# Designing an antibody Fv against Rabphilin-3A

Target, Rabphilin-3A: GSEANSYDSDQATTLGALEFSLLYDQDNSNLQCTIIRAKGLKPMDSNGLADPYVKLHLLPGASKSNKLRTKTLRNTRNPVWNETLQYHGITEEDMQRKTLRISVCDEDKFGHNEFIGETRFSLKKLKANQRKNFNICLERVI

Starting Fv, numbered sequentially along each chain: VH: EVQLVESGGGLVQPGGSLRLSCAASGFDFDIEDMVWVRQAPGKGLEWVAFINDDENKEYYADTMKGRFTISRDNSKNTLYLQMNSLRAEDTAVYYCTRKHPVTDAYDVWGQGTLVTVSS VL: DIQMTQSPSSLSASVGDRVTITCSASSSIDRVYWYQQKPGKSPKPWIYRTSNLLSGVPSRFSGSGSGTDFTLTISSLQPEDFATYYCQHDYSVPWTFGQGTKVEIK

The predicted pose of the binder on its target:
């Protein structure tokens, strides 16, 4: 079935809301990022439909392993991914110094991706071995 | 300070090759899409090539396809343009620029590097 | 490929004049971008997605249009507005620029 657009988003920002959770498994040096769903996404040029996916960047860093993404879902402003993406080899020093950037993008049929919104989270604020749940409003900075 | 600085321009004979570099600083280069634009002396702007941050999308103007290759090294904050089989009409100032993810406008430009193709 | 044709190619105007520059696409597109370039300098973004002014762009500038026909308008030309203006589309690859419109002091 399809998810209906909800007026509960009338009190959120105009870009949409993103639900995700983070878990740092300290013993295994593993940062788990579960991308749950988004609601009320507003594509920049679309008349109401998006092909959304989520990109993760672990900053600062230049390795291709610092970049992860979800699958693209089609024709929805209320995607449900329920997808866990994992960063391996993440030390406590990394957790003290790095920021996780999470961006939601619309996969455009004209061959360029369209940014919808983002959130950033400083990993030093995450307690080891304790799952933290997030439900945040997406932002754009011009 | 957000900055892009091109280098590697110069004089080259027709049929020759040249590699341009663009050094980036003051922003998170590895998450930004990048573009080359050129301008022949006394002429207008011409879009040359595009590469996204993931390096899985590369687009070229028709006259550059097969001759020019855009690439990036995110560990060095550097964008490149490899130009092969150069022709006189490739003579231009070459600019690197950043495509802003929200506006899609090219918001940061270098000062350009001159490429002259002459026998 | 979509060609972008600007009109006029150049114009001379006085401070205070209303100036209109047009940009015509060879086929229908959804939006245009405008850039300002002064001699010896790199271009600056000016208007994005047809009608939105970049930060720091004076409110005397406006953009409009749809389909194949787009305009940049300066309501009361100021000395710092003398420059060359370029439009560009990003509807399909290649993302071509117009040939430019040079605005000169009369």

All structures and effects described here were predicted computationally, and none was measured in an experiment.

## Contacts around the target's loops

The first mutant combined VH Tyr59→Leu, VL Arg49→Lys and VL Tyr91→Trp, and its predicted binding was much weaker. In the starting design, which remained the template, VH Tyr59 hydrogen-bonded to the backbone of target Gly111, VL Arg49 lay against target Met44 and paired with Asp45, and VL Tyr91 grazed target Phe110. The mutant could not be placed reliably, so the cause was unclear.

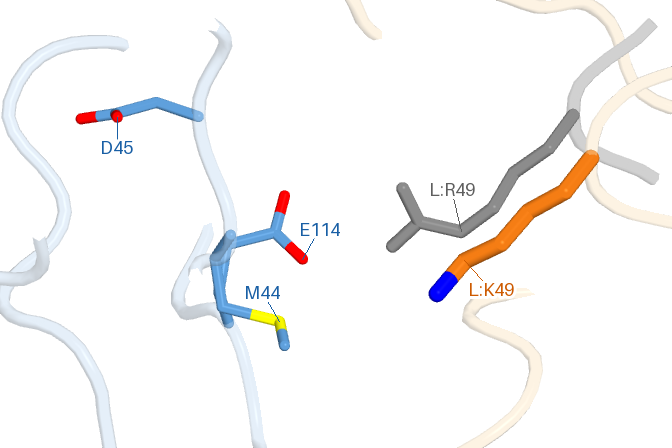
VL Arg49→Lys near target Met44, Asp45 and Glu114, with the old side chain gray, the new one orange and target residues blue. Only one of the repeated predictions is pictured each time, with dashes for its possible hydrogen bonds; a bond that most other predictions lack is treated as absent in the text.

With VL Ser92→Asp and Val93→Pro, the modelled interface improved. Neither original CDR-L3 residue had a lasting contact, whereas both replacements packed against target Phe110. VH Tyr59 also settled against that ring and hydrogen-bonded to its backbone. Enclosing the exposed aromatic side chain probably helped, and both swaps entered the template.

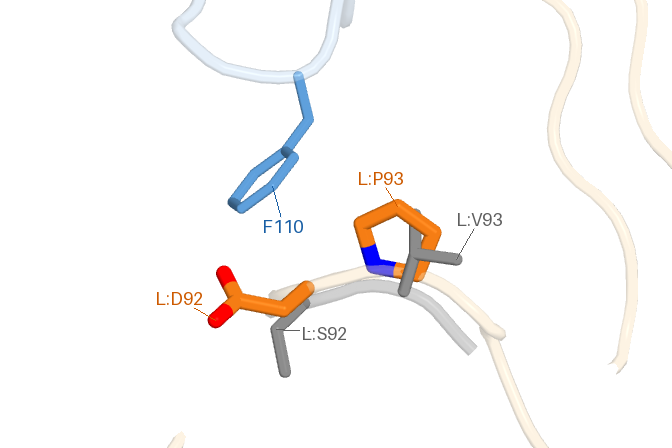
VL Ser92→Asp and Val93→Pro beside target Phe110.

## CDR-H3 and the target's strands

Predicted affinity rose with VH Pro101→Glu, Thr103→Ile and Asp104→Asn. Where the proline had only brushed the target, the glutamate formed a salt bridge with target Arg101 and packed against Asn113 and Phe115. The isoleucine made firmer nonpolar contact with target Ile142 than the threonine had. The asparagine hydrogen-bonded to the backbone of target Asn113, where the aspartate had lacked a steady partner. Any of these gains could have contributed, and all three swaps were carried forward.

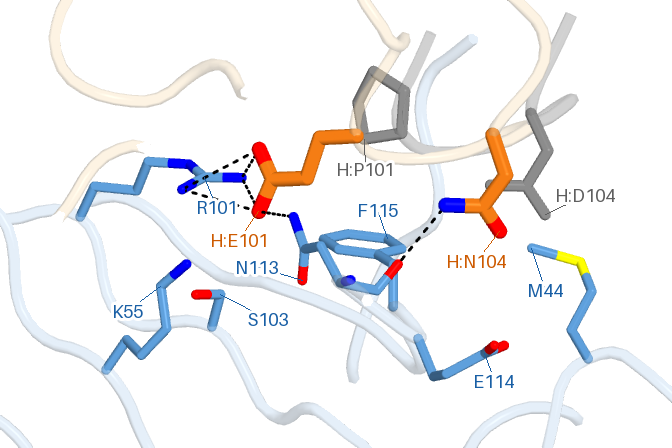
VH Pro101→Glu and Asp104→Asn near target Arg101, Asn113, Glu114 and Phe115.

The mutant carrying VH Ile31→Tyr and Lys99→Tyr was predicted to bind far more weakly. VH Tyr31 kept the isoleucine's contact with target His57 and reached Leu59, Lys67 and the Gly61 backbone, but lost Arg101. VH Tyr99 rested against target His112 without the lysine's hydrogen bond. Salt bridges also disappeared between VH Asp53 and target Lys55, and between VL Arg49 and target Asp45 and Glu114, suggesting that the bulky rings disturbed the wider fit. Neither swap was kept.

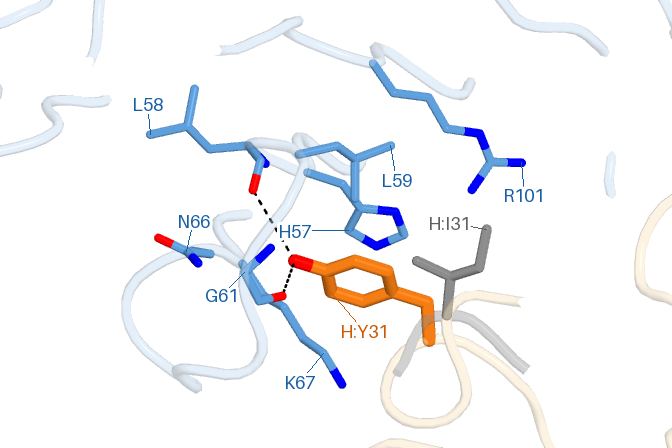
VH Ile31→Tyr among target His57, Leu59, Gly61, Lys67 and Arg101.

## The charged patches and their neighbours

For VH Tyr59→Ile, VH Glu101→Ser and VL Arg49→Ala, the predicted effect was negative. The isoleucine lost the tyrosine's hold on target Phe110, the serine gave up the salt bridge to target Arg101, and the alanine no longer reached target Met44, Asp45 or Glu114. With three sites losing contact together, no single swap could be blamed. The template stayed as it was.

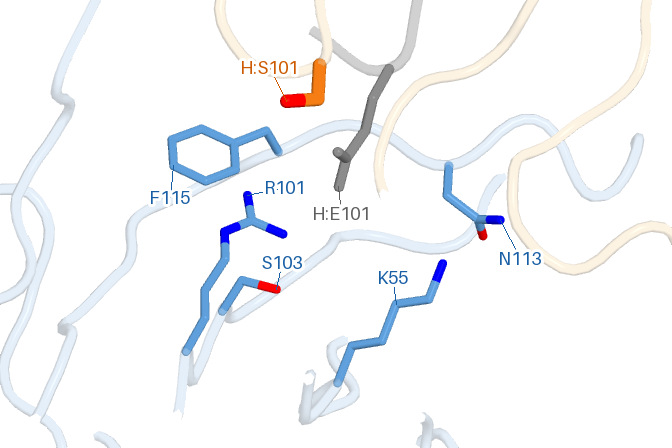
VH Glu101→Ser near target Lys55, Arg101, Asn113 and Phe115.

Predicted affinity fell sharply with VH Asp53→Lys and Asp54→Glu, and the pair was dropped. Both CDR-H2 aspartates had formed salt bridges with target Lys67, and VH Asp53 also with target Lys55. A lysine facing two lysines would be expected to repel them, although the mutant gave no dependable binding arrangement in which to check this.

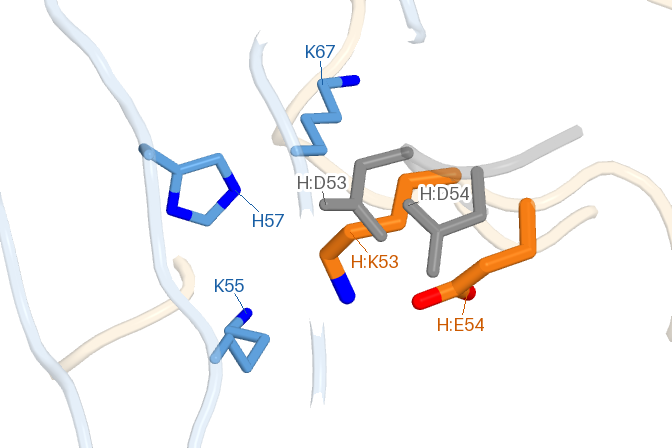
VH Asp53→Lys and Asp54→Glu near target Lys55, His57 and Lys67.

Combining VH Tyr59→Asn, VH Ile103→Tyr and VL Arg49→Asn made the modelled interface deteriorate severely. VH Asn59 preserved the backbone hydrogen bond to target Phe110 but not the packing, while VH Tyr103 met target Ile142 as the isoleucine had. VL Asn49 lost all the arginine's contacts, and VL Arg31 parted from target Asp45. Poorer pairing with the acidic patch plausibly contributed, and the template was retained.

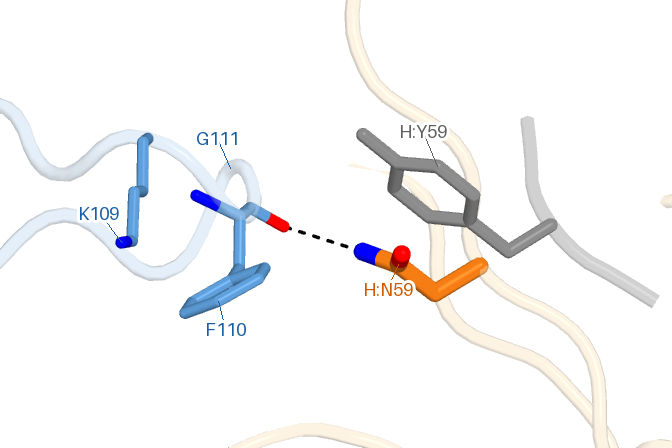
VH Tyr59→Asn beside target Lys109, Phe110 and Gly111.

VL Tyr48→Glu with Asp92→Ile left predicted binding essentially unchanged. The framework glutamate exchanged a marginal contact with target Ile142 for a salt bridge to Arg140, while VH Asp53 lost its bridge to target Lys55. The isoleucine packed against target Phe110 just as the aspartate had, suggesting that this contact did not need a charge. Neither swap was adopted.

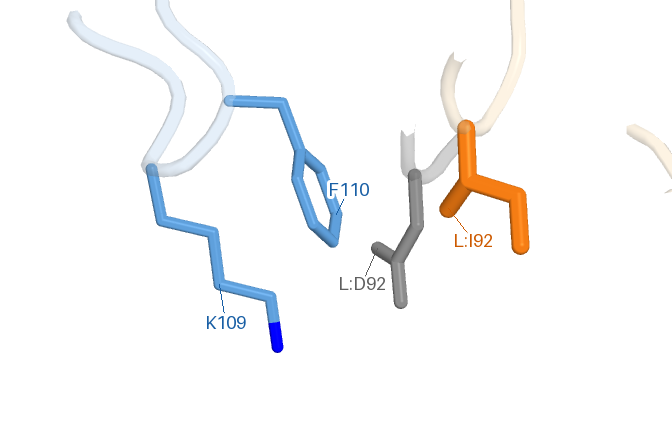
VL Asp92→Ile next to target Lys109 and Phe110.

## The target's Phe110–Asn113 loop

Predicted binding was weaker with VH Tyr59→Ser and VL Tyr91→Phe, so the template stood. The small serine supplied neither the packing nor the backbone hydrogen bond at target Phe110. VL position 91 touched the target only lightly with either ring, making the loss of VH Tyr59 the likelier cause.

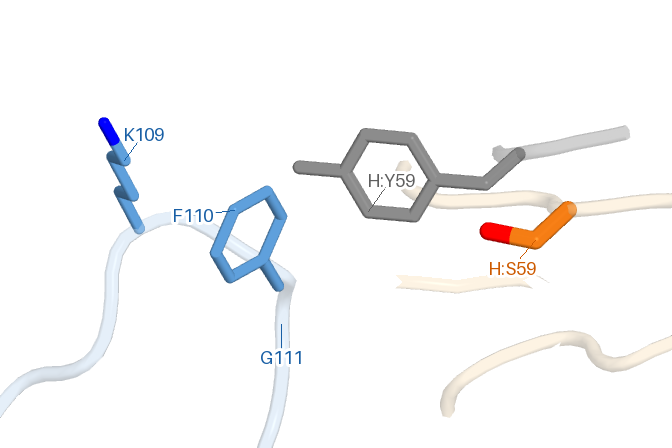
VH Tyr59→Ser beside target Lys109, Phe110 and Gly111.

VH Tyr59→Ile together with VL Asp90→Asn had a negative predicted effect. The asparagine still hydrogen-bonded to target His112 and removed a negative charge from near Glu114, which in principle should have helped. However, the isoleucine scarcely reached target Phe110, and both CDR-H2 salt bridges to target Lys67 vanished. These swaps were set aside.

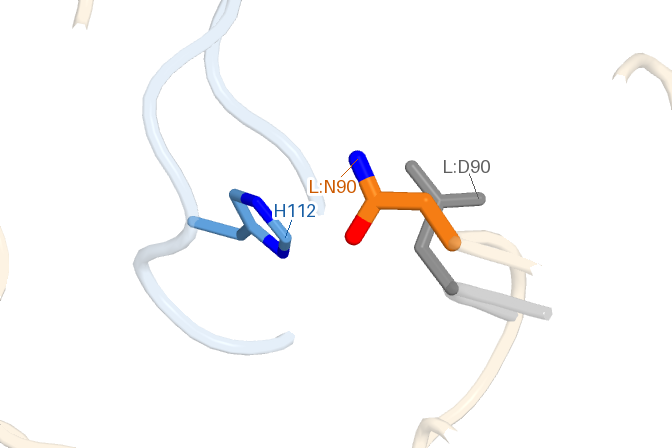
VL Asp90→Asn beside target His112.

The modelled interface deteriorated greatly with VH Glu101→Pro, VH Asn104→Asp and VL Trp95→Tyr. The two VH reversions removed the salt bridge to target Arg101 and the hydrogen bond to target Asn113, and put an acid close to target Glu114. The smaller VL ring also lost the tryptophan's packing against target His112. The result fitted the earlier gain in CDR-H3, though it did not separate the swaps. The template was unchanged.

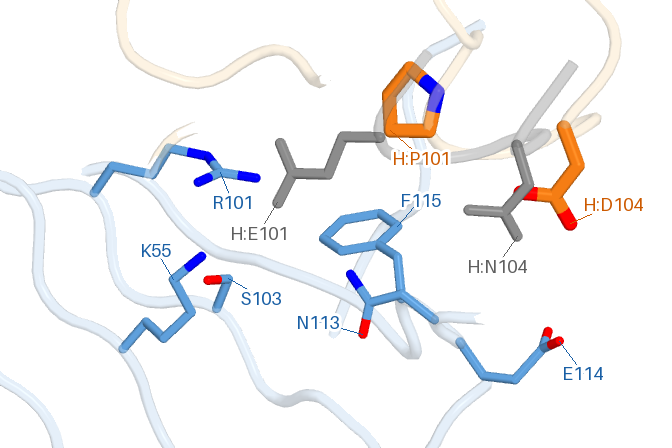
VH Glu101→Pro and Asn104→Asp near target Arg101, Asn113, Glu114 and Phe115.

VH Lys57→Phe and VL Pro93→Asp had a neutral predicted effect. The phenylalanine packed against target Phe110 and Gly111, which the lysine had only skimmed, and the aspartate traded the proline's Phe110 contact for a hydrogen bond to target His112. Meanwhile VH Tyr59 lost its contacts with target Phe110. Gains and losses appeared to cancel, and neither swap was taken up.

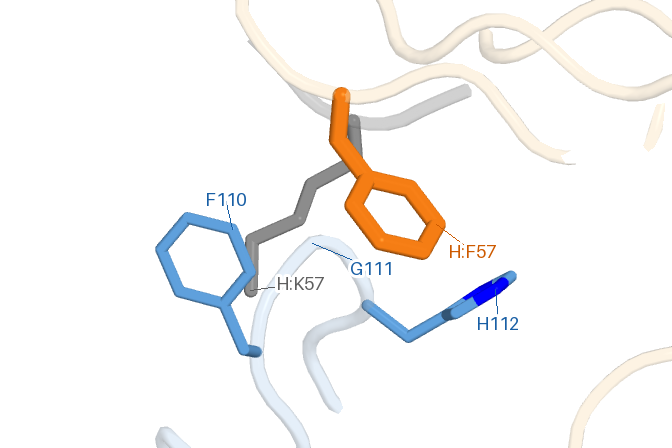
VH Lys57→Phe near target Phe110, Gly111 and His112, with the old binder laid onto the new pose.

## Nonpolar contacts along the target's strands

Predicted affinity held level with VH Phe50→Gln and Val102→Ile. The glutamine gave up a faint contact with target Gly111, while the longer isoleucine added target Ile142 to the valine's contacts with Phe115 and Arg140. That gain may have been offset by lost packing at VH Tyr59 and VL Trp95 and a lost salt bridge at VH Asp54. The template stayed in place.

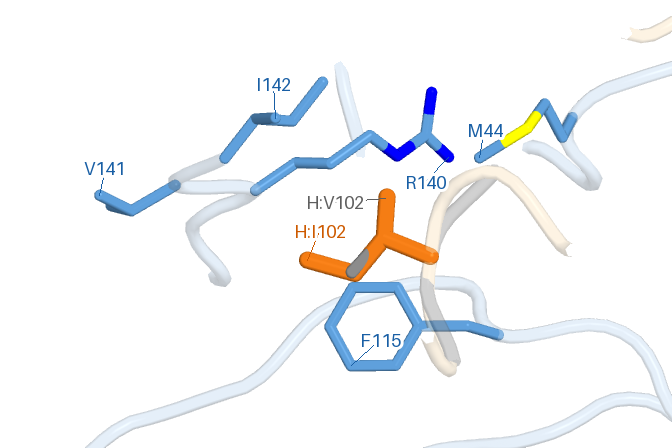
VH Val102→Ile against target Phe115, Arg140 and Ile142.

The mutant with VH Ile31→Met and Lys99→Gln was predicted to bind more tightly. Methionine kept the isoleucine's contacts with target His57 and Arg101 and added Leu59; its flexible, unbranched chain may have suited this surface better than either isoleucine or tyrosine. The glutamine barely met target His112, so the lysine's hydrogen bond seemed dispensable. Both swaps joined the template, with their separate contributions unresolved.

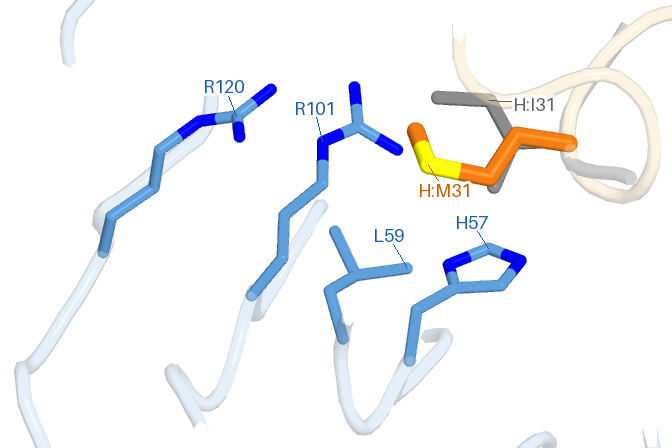
VH Ile31→Met against target His57, Leu59 and Arg101.

## The resulting interface

That last template was the best design overall, carrying VH Met31, Gln99, Glu101, Ile103 and Asn104 with VL Asp92 and Pro93. Its predicted binding was much stronger than the starting design's, and its interface was modelled with moderate confidence.

Final Fv: VH: EVQLVESGGGLVQPGGSLRLSCAASGFDFDMEDMVWVRQAPGKGLEWVAFINDDENKEYYADTMKGRFTISRDNSKNTLYLQMNSLRAEDTAVYYCTRQHEVINAYDVWGQGTLVTVSS VL: DIQMTQSPSSLSASVGDRVTITCSASSSIDRVYWYQQKPGKSPKPWIYRTSNLLSGVPSRFSGSGSGTDFTLTISSLQPEDFATYYCQHDYDPPWTFGQGTKVEIK

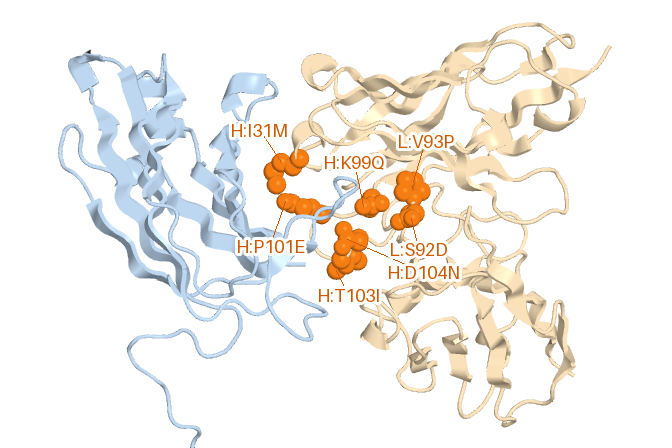
The final complex, with the target pale blue, the binder pale orange and side chains that differ from the start as orange spheres.

The predictions favored matching the target's two charged regions: acids at VH 53, 54 and 101 facing Lys55, Lys67 and Arg101, and arginines at VL 31 and 49 facing Asp45 and Glu114. They also favored surrounding target Phe110 with VH Tyr59 and VL residues 92 and 93, keeping VL Trp95 against target His112, and offering the target's Asn113 backbone a neutral partner at VH 104. Medium-sized nonpolar side chains suited the remaining surfaces, with methionine at VH 31 over target His57 and Leu59, and valine or isoleucine at VH 102 and isoleucine at VH 103 along target Phe115 and Ile142.

Because swaps always came in groups, the cautions are inferences too. Every mutant that replaced VH Tyr59 or VL Arg49 had weaker predicted binding. The predictions also argued against a positive charge at VH 53, an acid at VH 104, and paired tyrosines at VH 31 and 99.